User: The target is a bacterial HNH domain-containing protein.

Target sequence: MRPVIRGKNTKVFKDYKNARGDLINQLGEYCSYCEMRIGSSIAVEHILPKAKEQFPDEETNWENLCLACNNCNSTKKGAMDKRWNSSWKHLHITSAKIAARSEFYWIDQDNTFRCVEYSQGGLVTINPSLGIEEQKVAQATIEMVGLDKTPKPDMQMKDRRWINRKDAWDTAEKYLKILRQYNDKESLKQMQDIIVSHAVDKGFFSVWMTVFKDDPEMLKRFIFAFPGTAIDCFDQEGKAIHRPKARI

Starting minibinder sequence: HETPEERLMKLFPKVYKDFSDLAQEYMKRNSSSLDSAFDDISDQLQKLLRKIQAARRGGSDSPKDLLKELLNIIHELRDLDEEYRRRRRRDDDD

A model of the two together, with the target as the first chain:
């Protein structure tokens, strides 16, 4: 899950949908949760839900906005409604906002790349190197959007997140093997440029970062090529580190 | 000597990949005849994945019992793969 910096915005939005262009410019056309590249169907996502009974004052708050695909947004709505009905509705509104921000990891405040482990077959798991309490929050985050849904062939037309993530992994592995065959500086640079261009076009930043984990030059290229990636989540070699002033 | 936990953590990603590859191949043929069988193994893998993650956080399920569940899924996946290949050969001959 790609950690991001949304940046500042001084606009007063009367309609939250008017933030879509600014969010695309800052973050790229990627789902904030599954990282799938979404064209014209990408939606403005509310971190704190905007429903009148929940957090209506957050509807146009720039600091509450990101981008999501339909599947992540729909699953998240269900998870948020469940937390609201079982717990948050009984709290003072300020405490409910704090609970929502603390019960999950979020792309704009945490190093969410450290939350999830990606592997072959489109598999998504919690990162086992996290502490036990951190793993509980990471698991809640994965479940919030159904990121770890196992493949079901009868759902392939309704939910393409798994198949596209698997394809990104298989493609990244193929490119890693091809890249190792280049020894001259100019051909190596040309292949690196091609791989980065394909990665930006396909999405799934975290898959590329995982497959290329032992290639610091490629890690740095991916970090700078995906718009709005939180650079302070990674060291000089592109290795993930604790996000400054964050829980992970 | 490899512990049940070590074996479970090695095997699960491989079984998941094998299922994922078979599911992807089946999806390309635009058949629905095995949808229920794929859904059943998919649901078992999802439940087992969640149990594995909970056990690593101090959950009550033992790695030995979870490994036994995975070995049962391997058996079912092999039977599904054989049935898929049998139906594919029949469809290709027609």
């Amino acid at each position: 899950m790609r950690p991001v910096i949304r940046g500042k915005n001084t606009k007063v939005f009367k309609d939250y949908k008017n933030a879509r262009g600014d969010l695309i410019n800052q973050l790229g056309e990627y789902c904030s949760y599954c990282e799938m590249r979404i064209g014209s169907s990408i939606a403005v996502e509310h971190i704190l839900p905007k429903a009148k009974e929940q957090f209506p004052d957050e509807e146009t708050n720039w600091e509450n906005l990101c981008l999501a695909c339909n599947n992540c947004n729909s699953t998240k709505k269900g998870a948020m409604d469940k937390r609201w009905n079982s717990s948050w509705k009984h709290l003072h509104i300020t405490s409910a906002k704090i609970a929502a921000r603390s019960e999950f990891y979020w792309i704009d405040q945490d190093n969410t790349f450290r939350c999830v482990e990606y592997s072959q077959g489109g598999l998504v798991t919690i990162n086992p190197s996290l502490g036990i309490e951190e793993q509980k929050v990471a698991q809640a985050t994965i479940e919030m959007v159904g990121l770890d849904k196992t493949p079901k062939p009868d759902m392939q037309m309704k939910d393409r997140r798994w198949i596209n993530r698997k394809d990104a992994w298989d493609t990244a592995e193929k490119y890693l093997k091809i890249l190792r065959q280049y020894n001259d500086k100019e051909s190596l640079k040309q292949m690196q440029d091609i791989i980065v261009s394909h990665a930006v076009d396909k999405g799934f930043f975290s898959v590329w970062m995982t497959v290329f984990k032992d290639d610091p030059e490629m890690l740095k290229r991916f970090i700078f090529a995906f718009p709005g990636t939180a650079i302070d989540c990674f060291d000089q070699e592109g290795k993930a580190i604790h996000r400054p002033k964050a829980r992970i | 000597h490899e512990t049940p936990e070590e074996r479970l953590m090695k095997l699960f990603p491989k079984v998941y990949k094998d299922f994922s590859d078979l599911a992807q191949e089946y999806m390309k043929r635009n058949s629905s005849s095995l949808d229920s069988a794929f859904d059943d193994i998919s649901d078992q893998l999802q439940k087992l994945l969640r149990k594995i993650q909970a056990a690593r956080r101090g959950g009550s399920d033992s790695p030995k019992d979870l490994l036994k569940e995975l070995l049962n899924i391997i058996h079912e996946l092999r039977d599904l793969d054989e049935e898929y290949r049998r139906r594919r050969r029949r469809d290709d001959d027609d």

Expert: Every structure and every effect on binding here is a computational call, drawn from a model's assessment of the interface rather than from measurement.

User: What happens when the binder's Tyr16 changes to Asn?

Expert: The prediction is essentially unchanged, so the starting design remains the template. In the first helix, Tyr16 lies against the target's Gly121, Leu123, Thr150 and Pro151, which the smaller Asn only grazes. The aromatic ring appears dispensable here.

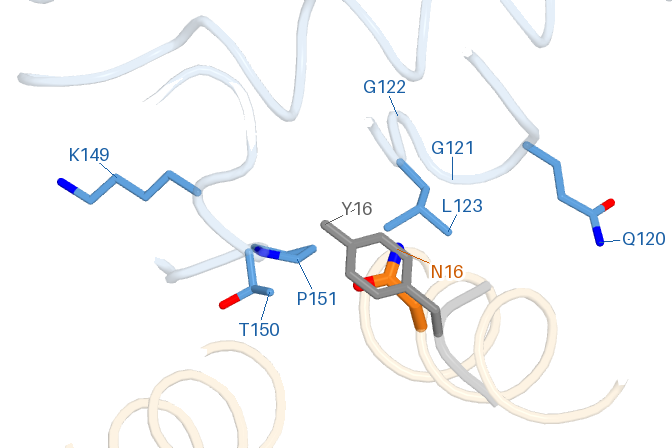
Tyr16 to Asn near target Gly121, Leu123 and Pro151, with the old side chain gray, the new one orange and target residues blue. Each close-up shows one of several predicted models, with close polar atoms joined by dashes; the text follows the consensus of the predictions, so the two can differ.

User: What about Pro13 to Asn, Tyr16 to Gly, Ser42 to Tyr and Arg50 to Asn together?

Expert: That is a large predicted loss, and the binder cannot be placed reliably. In the template's second helix, Ser42 hydrogen-bonds to the target's Thr150 and Pro151 backbone, while Arg50 forms salt bridges with target Glu143 and Asp148. Bulky Tyr and uncharged Asn could disrupt these, but no change is isolated.

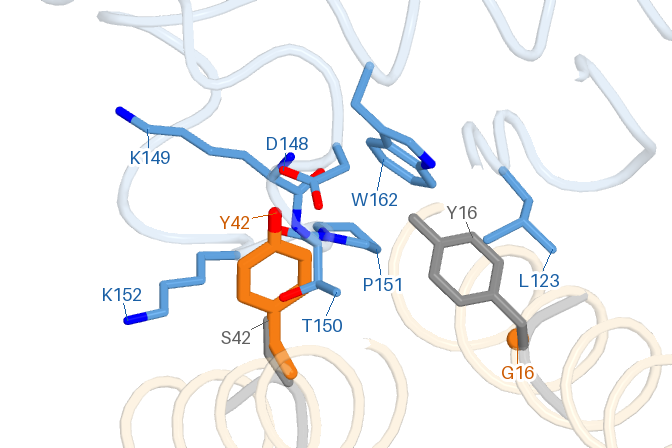
Tyr16 to Gly and Ser42 to Tyr, overlaid on the template's pose near target Leu123, Thr150 and Pro151.

User: And Met27 to Tyr?

Expert: The predicted effect is neutral, and the template stays. Met27, in the first helix, touches the target's Pro153, Gln156, Trp162 and Ile163. Tyr keeps Pro153 and Trp162 and hydrogen-bonds to the target's Lys152 backbone, apparently an even trade.

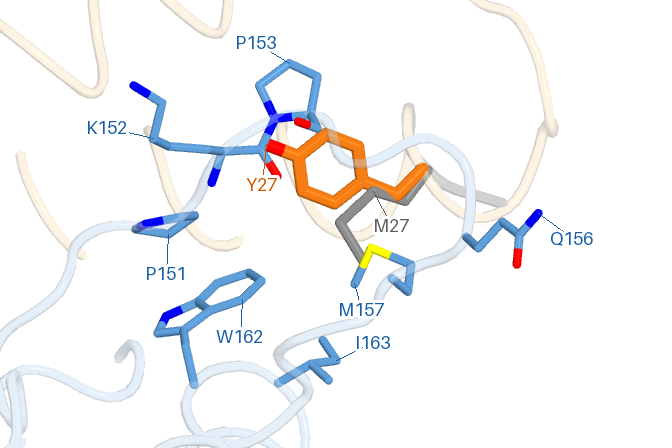
Met27 to Tyr beside target Lys152, Pro153 and Trp162.

User: How do Phe12 to Met, Pro13 to Leu, Phe19 to Tyr and Gln53 to Lys fare?

Expert: This variant is far inferior by the score. The first helix loses the contacts of Phe12 with target Leu123 and Phe19 with target Pro151. Leu13 and Lys53 make new hydrogen bonds, which may not make up for the lost nonpolar packing, though the blame cannot be divided.

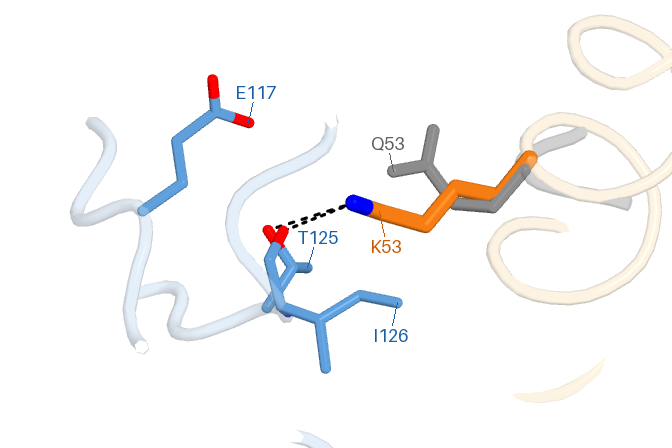
Gln53 to Lys near target Thr125 and Ile126, with the old binder overlaid on the new pose.

User: What does Ser20 to Tyr do?

Expert: It is predicted to impair binding severely, leaving no dependable pose. Ser20, in the first helix, sits among the target's Gly121, Trp162 and Lys166 and hydrogen-bonds to the Gly121 backbone. That space probably cannot hold a large ring.

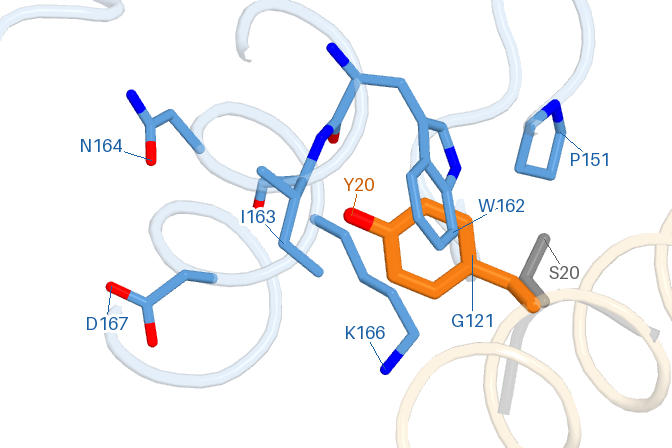
Ser20 to Tyr, overlaid on the template's pose near target Gly121, Trp162 and Lys166.

User: And Gln24 to Asn?

Expert: It comes out far behind in the prediction, with the binder's position uncertain. One helical turn past Ser20, Gln24 rests against target Ile163 and hydrogen-bonds to target Lys166. Asn may be too short for that bond while offering little nonpolar surface instead.

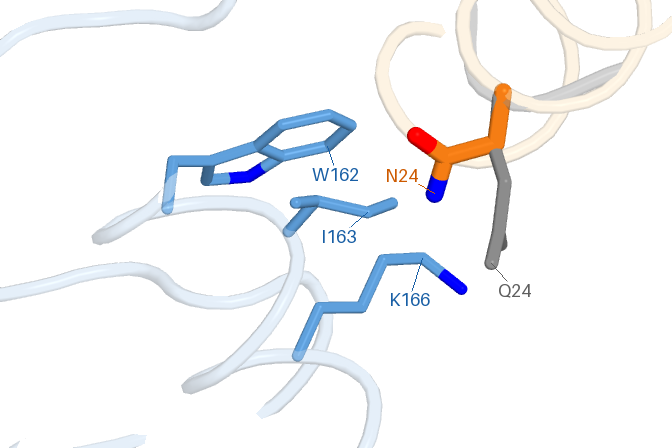
Gln24 to Asn, overlaid on the template's pose near target Trp162, Ile163 and Lys166.

User: What about Ala23 to Val?

Expert: This is a predicted gain, and the variant becomes the template. Ala23, in the first helix, only brushes the target's Pro153 and Trp162. Val sits against both and also reaches target Pro151 and Lys152, so its extra methyl groups probably fill a mostly nonpolar gap.

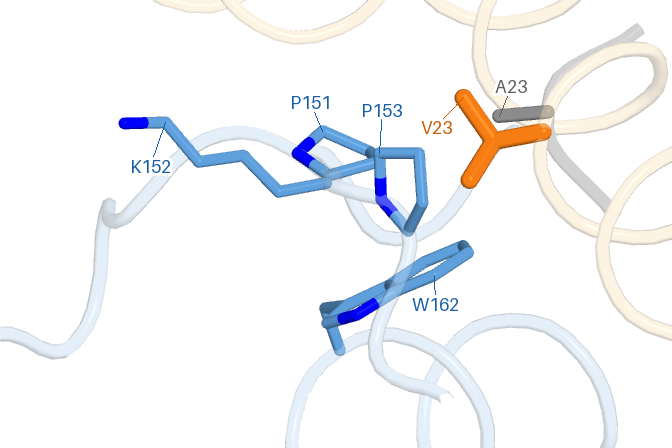
Ala23 to Val among target Pro151, Lys152, Pro153 and Trp162.

User: How about Pro13 to Lys, Ser20 to Ala, Gln24 to Val and Met27 to Glu?

Expert: Together they are predicted to improve binding, and all four, each in the first helix, join Val23 in the template. Pro13 touched only target Leu123, whereas Lys adds a salt bridge to target Glu117. Glu27 trades Met's packing for a salt bridge to target Arg160 and a hydrogen bond to the target's Asp154 backbone.

Between them, Ala20 and Val24 give up hydrogen bonds to target Gly121 and Lys166 but pick up contact with target Pro151 and Trp162. Those bonds therefore seem replaceable. A nonpolar center flanked by complementary charges may explain the gain, but no single change can take the credit.

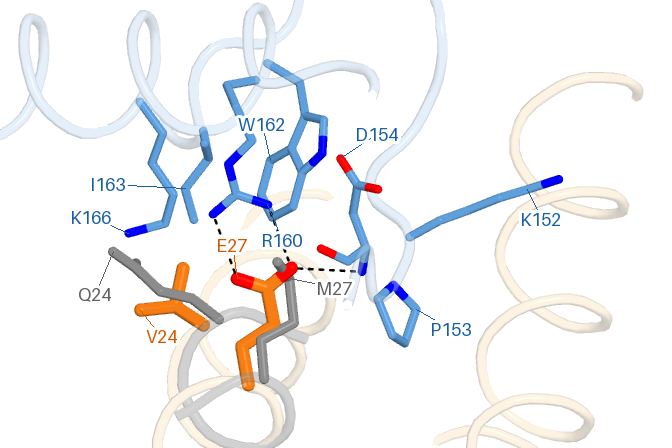
Met27 to Glu and Gln24 to Val near target Asp154, Arg160, Trp162 and Ile163.

User: What happens with Arg88 to Lys?

Expert: The prediction stays level, and the change is not kept. This third-helix position has no lasting contact with the target as either residue, and the positive charge is preserved.

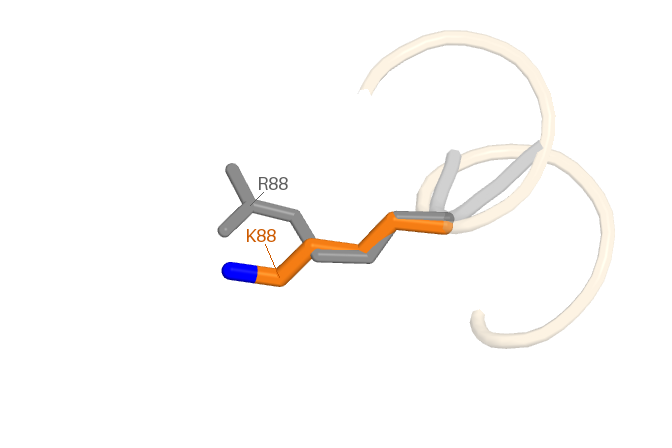
Arg88 to Lys, with no target residue near enough to draw.

User: And Glu2 to Ala, Tyr16 to Ile, Gln46 to His and Ser60 to Lys?

Expert: The variant ties by the score, so the template stands. Binder positions 2 and 60 lie in loops without stable target contact. Ile16 keeps Tyr's partners. In the second helix, His46 loses Gln's hydrogen bond to the target's Thr150 backbone but adds one to target Asp148, plausibly compensating.

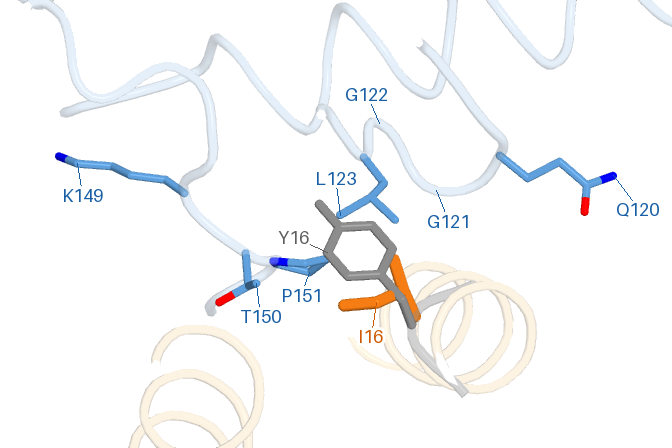
Tyr16 to Ile near target Gly121, Leu123, Thr150 and Pro151.

User: What about Tyr16 to His alone?

Expert: The predicted effect is negligible, and Tyr stays. The smaller ring still meets the target's Leu123 and Pro151 but lets go of Gly121 and Thr150. As with Asn, reduced contact here seems to cost little.

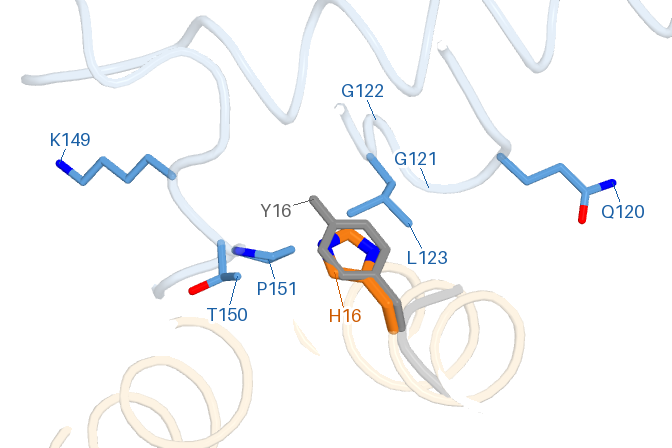
Tyr16 to His near target Leu123 and Pro151.

User: How do Met9 to Arg, Phe38 to Trp, Leu49 to Phe and Arg56 to Glu fare?

Expert: The predicted effect is strongly negative. Arg9 swaps contact with target Thr125 for a salt bridge to target Glu117, and Phe49 settles against Thr125. However, the second helix loses Phe38's contact with target Pro153 and Arg56's with target Pro128, and binder Phe12 leaves target Leu123. These losses may outweigh the additions, with no one change singled out.

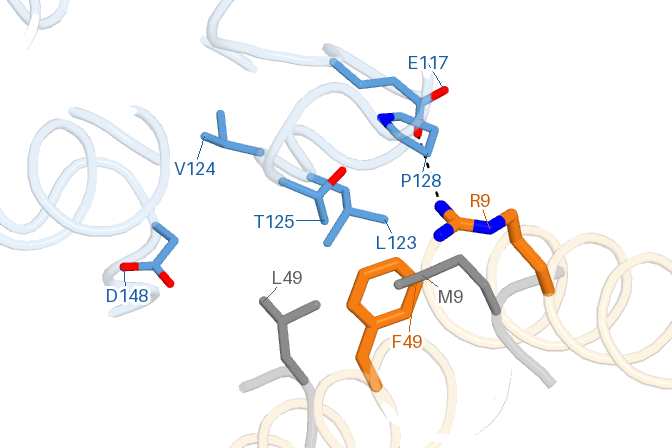
Leu49 to Phe and Met9 to Arg near target Glu117, Leu123 and Thr125.

User: And Tyr16 to Thr, Ser42 to Val, Gln53 to Arg and Arg57 to Ser?

Expert: The variant falls far behind in the prediction and has no trustworthy placement. Val lacks the hydroxyl that Ser42 offers target Thr150. Further along the second helix, the template's Gln53 hydrogen-bonds to the target's Ile126 backbone and Arg57 touches target Gln135. Disturbing any of these could contribute.

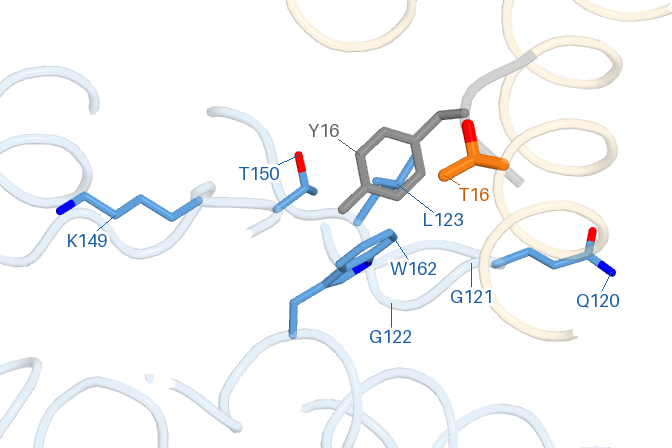
Tyr16 to Thr near target Gly121, Leu123 and Thr150.

User: What about Phe12 to Leu, Tyr16 to Glu, Gln53 to Glu and Arg57 to Gln?

Expert: These bring a large predicted loss, and the docking is unresolved. The variant shrinks the side chain against target Leu123 and puts negative charges where Tyr16 and Gln53 met uncharged target residues. Burying those charges could be costly, although this combination cannot establish that.

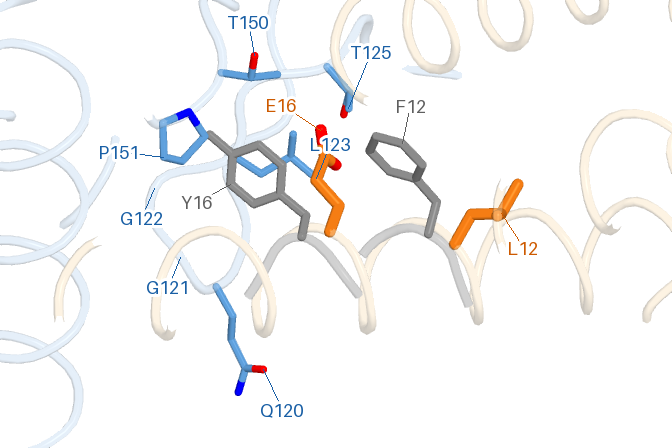
Tyr16 to Glu and Phe12 to Leu, overlaid on the template's pose near target Gly121, Leu123 and Thr125.

User: How about Lys10 to Ala, Tyr16 to His, Arg57 to Met and Pro63 to Ala?

Expert: This is much inferior by the score, and no reliable complex emerges. His16 was tolerated alone, and binder Lys10 and Pro63 have no consistent target partners. That makes Arg57, beside target Gln135, a suspect, but effects on the binder's fold are also possible. The contacts do not settle it.

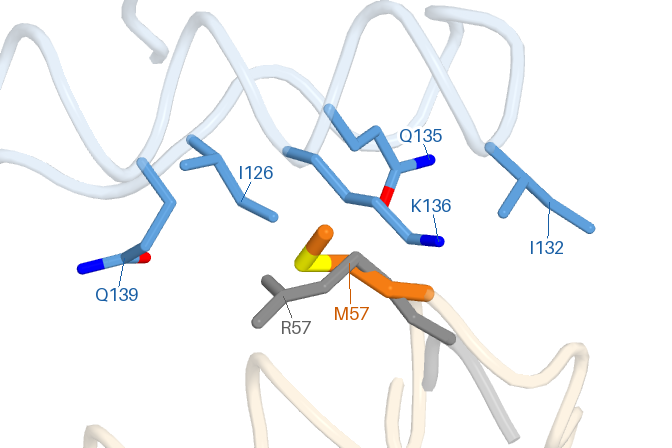
Arg57 to Met near target Gln135, Lys136 and Gln139.

User: What does Ala20 to Pro do?

Expert: It is predicted to impair binding sharply. Pro keeps Ala's contacts with target Pro151 and Lys166 and adds Trp162, yet binder Met9 leaves target Thr125 and binder Lys13 loses its salt bridge to target Glu117. Proline cannot donate a backbone hydrogen bond, so it probably distorts the first helix.

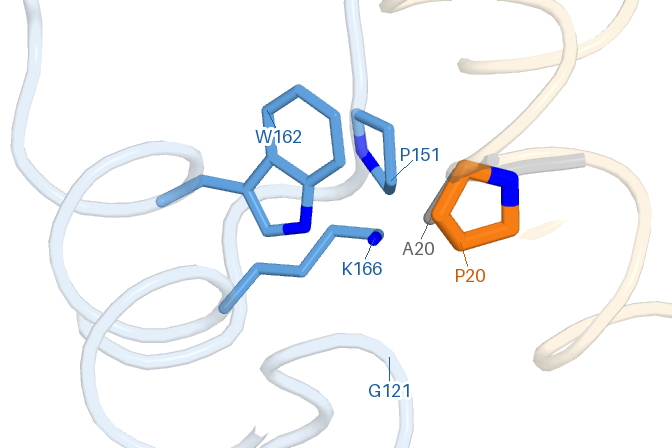
Ala20 to Pro among target Gly121, Pro151, Trp162 and Lys166.

User: And Tyr16 to Phe, Phe19 to Trp, Ser42 to Asp and Arg50 to Thr?

Expert: The variant comes out behind in the prediction. Binder positions 16, 19 and 42 all lose touch with target Pro151, although Asp42 still hydrogen-bonds to target Thr150. Thr50 drops Arg's salt bridge to target Asp148. A looser hold on this loop is a plausible shared cause.

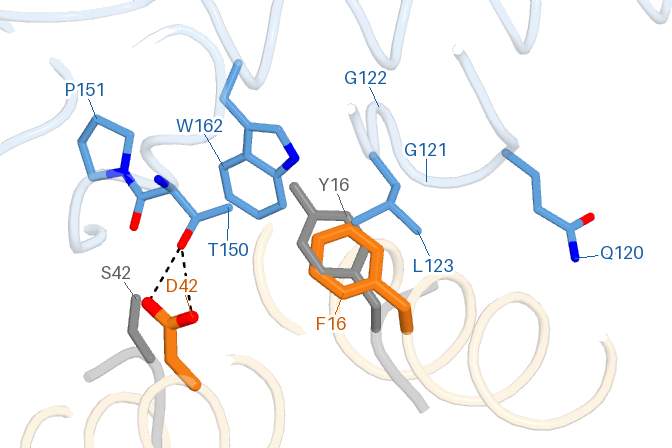
Tyr16 to Phe and Ser42 to Asp near target Leu123, Thr150 and Pro151.

User: Which design is best overall, and what does this target want?

Expert: The best predicted design carries Pro13 to Lys, Ser20 to Ala, Ala23 to Val, Gln24 to Val and Met27 to Glu.

Its sequence is: HETPEERLMKLFKKVYKDFADLVVEYEKRNSSSLDSAFDDISDQLQKLLRKIQAARRGGSDSPKDLLKELLNIIHELRDLDEEYRRRRRRDDDD

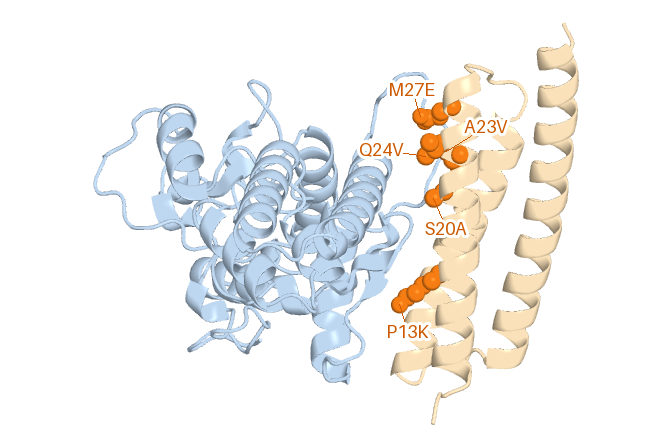
The final complex, with the target pale blue, the binder pale orange and side chains that differ from the start as orange spheres.

The predictions favor two helices gripping the target's loop from Asp148 to Asp154. On the binder's first helix, they favor Val23 against target Pro151, Pro153 and Trp162, the only gain traced to a single change. Small Ala20, nonpolar Val24, positive Lys13 facing target Glu117 and negative Glu27 facing target Arg160 are favored as a set. Binder position 16 is more forgiving, accepting Asn, His or, in combination, Ile.

The modelled interface also rests on binder Phe12, Phe19 and Phe38 for nonpolar packing, Ser42, Gln46 and Gln53 for hydrogen bonds to the target's backbone, Arg50 for pairing with target Asp148, and Arg57 beside target Gln135. These were changed only in groups, so their individual importance is uncertain. The clearest things to avoid, by these predictions, are a bulky ring or proline at binder position 20 and the short, polar Asn at position 24.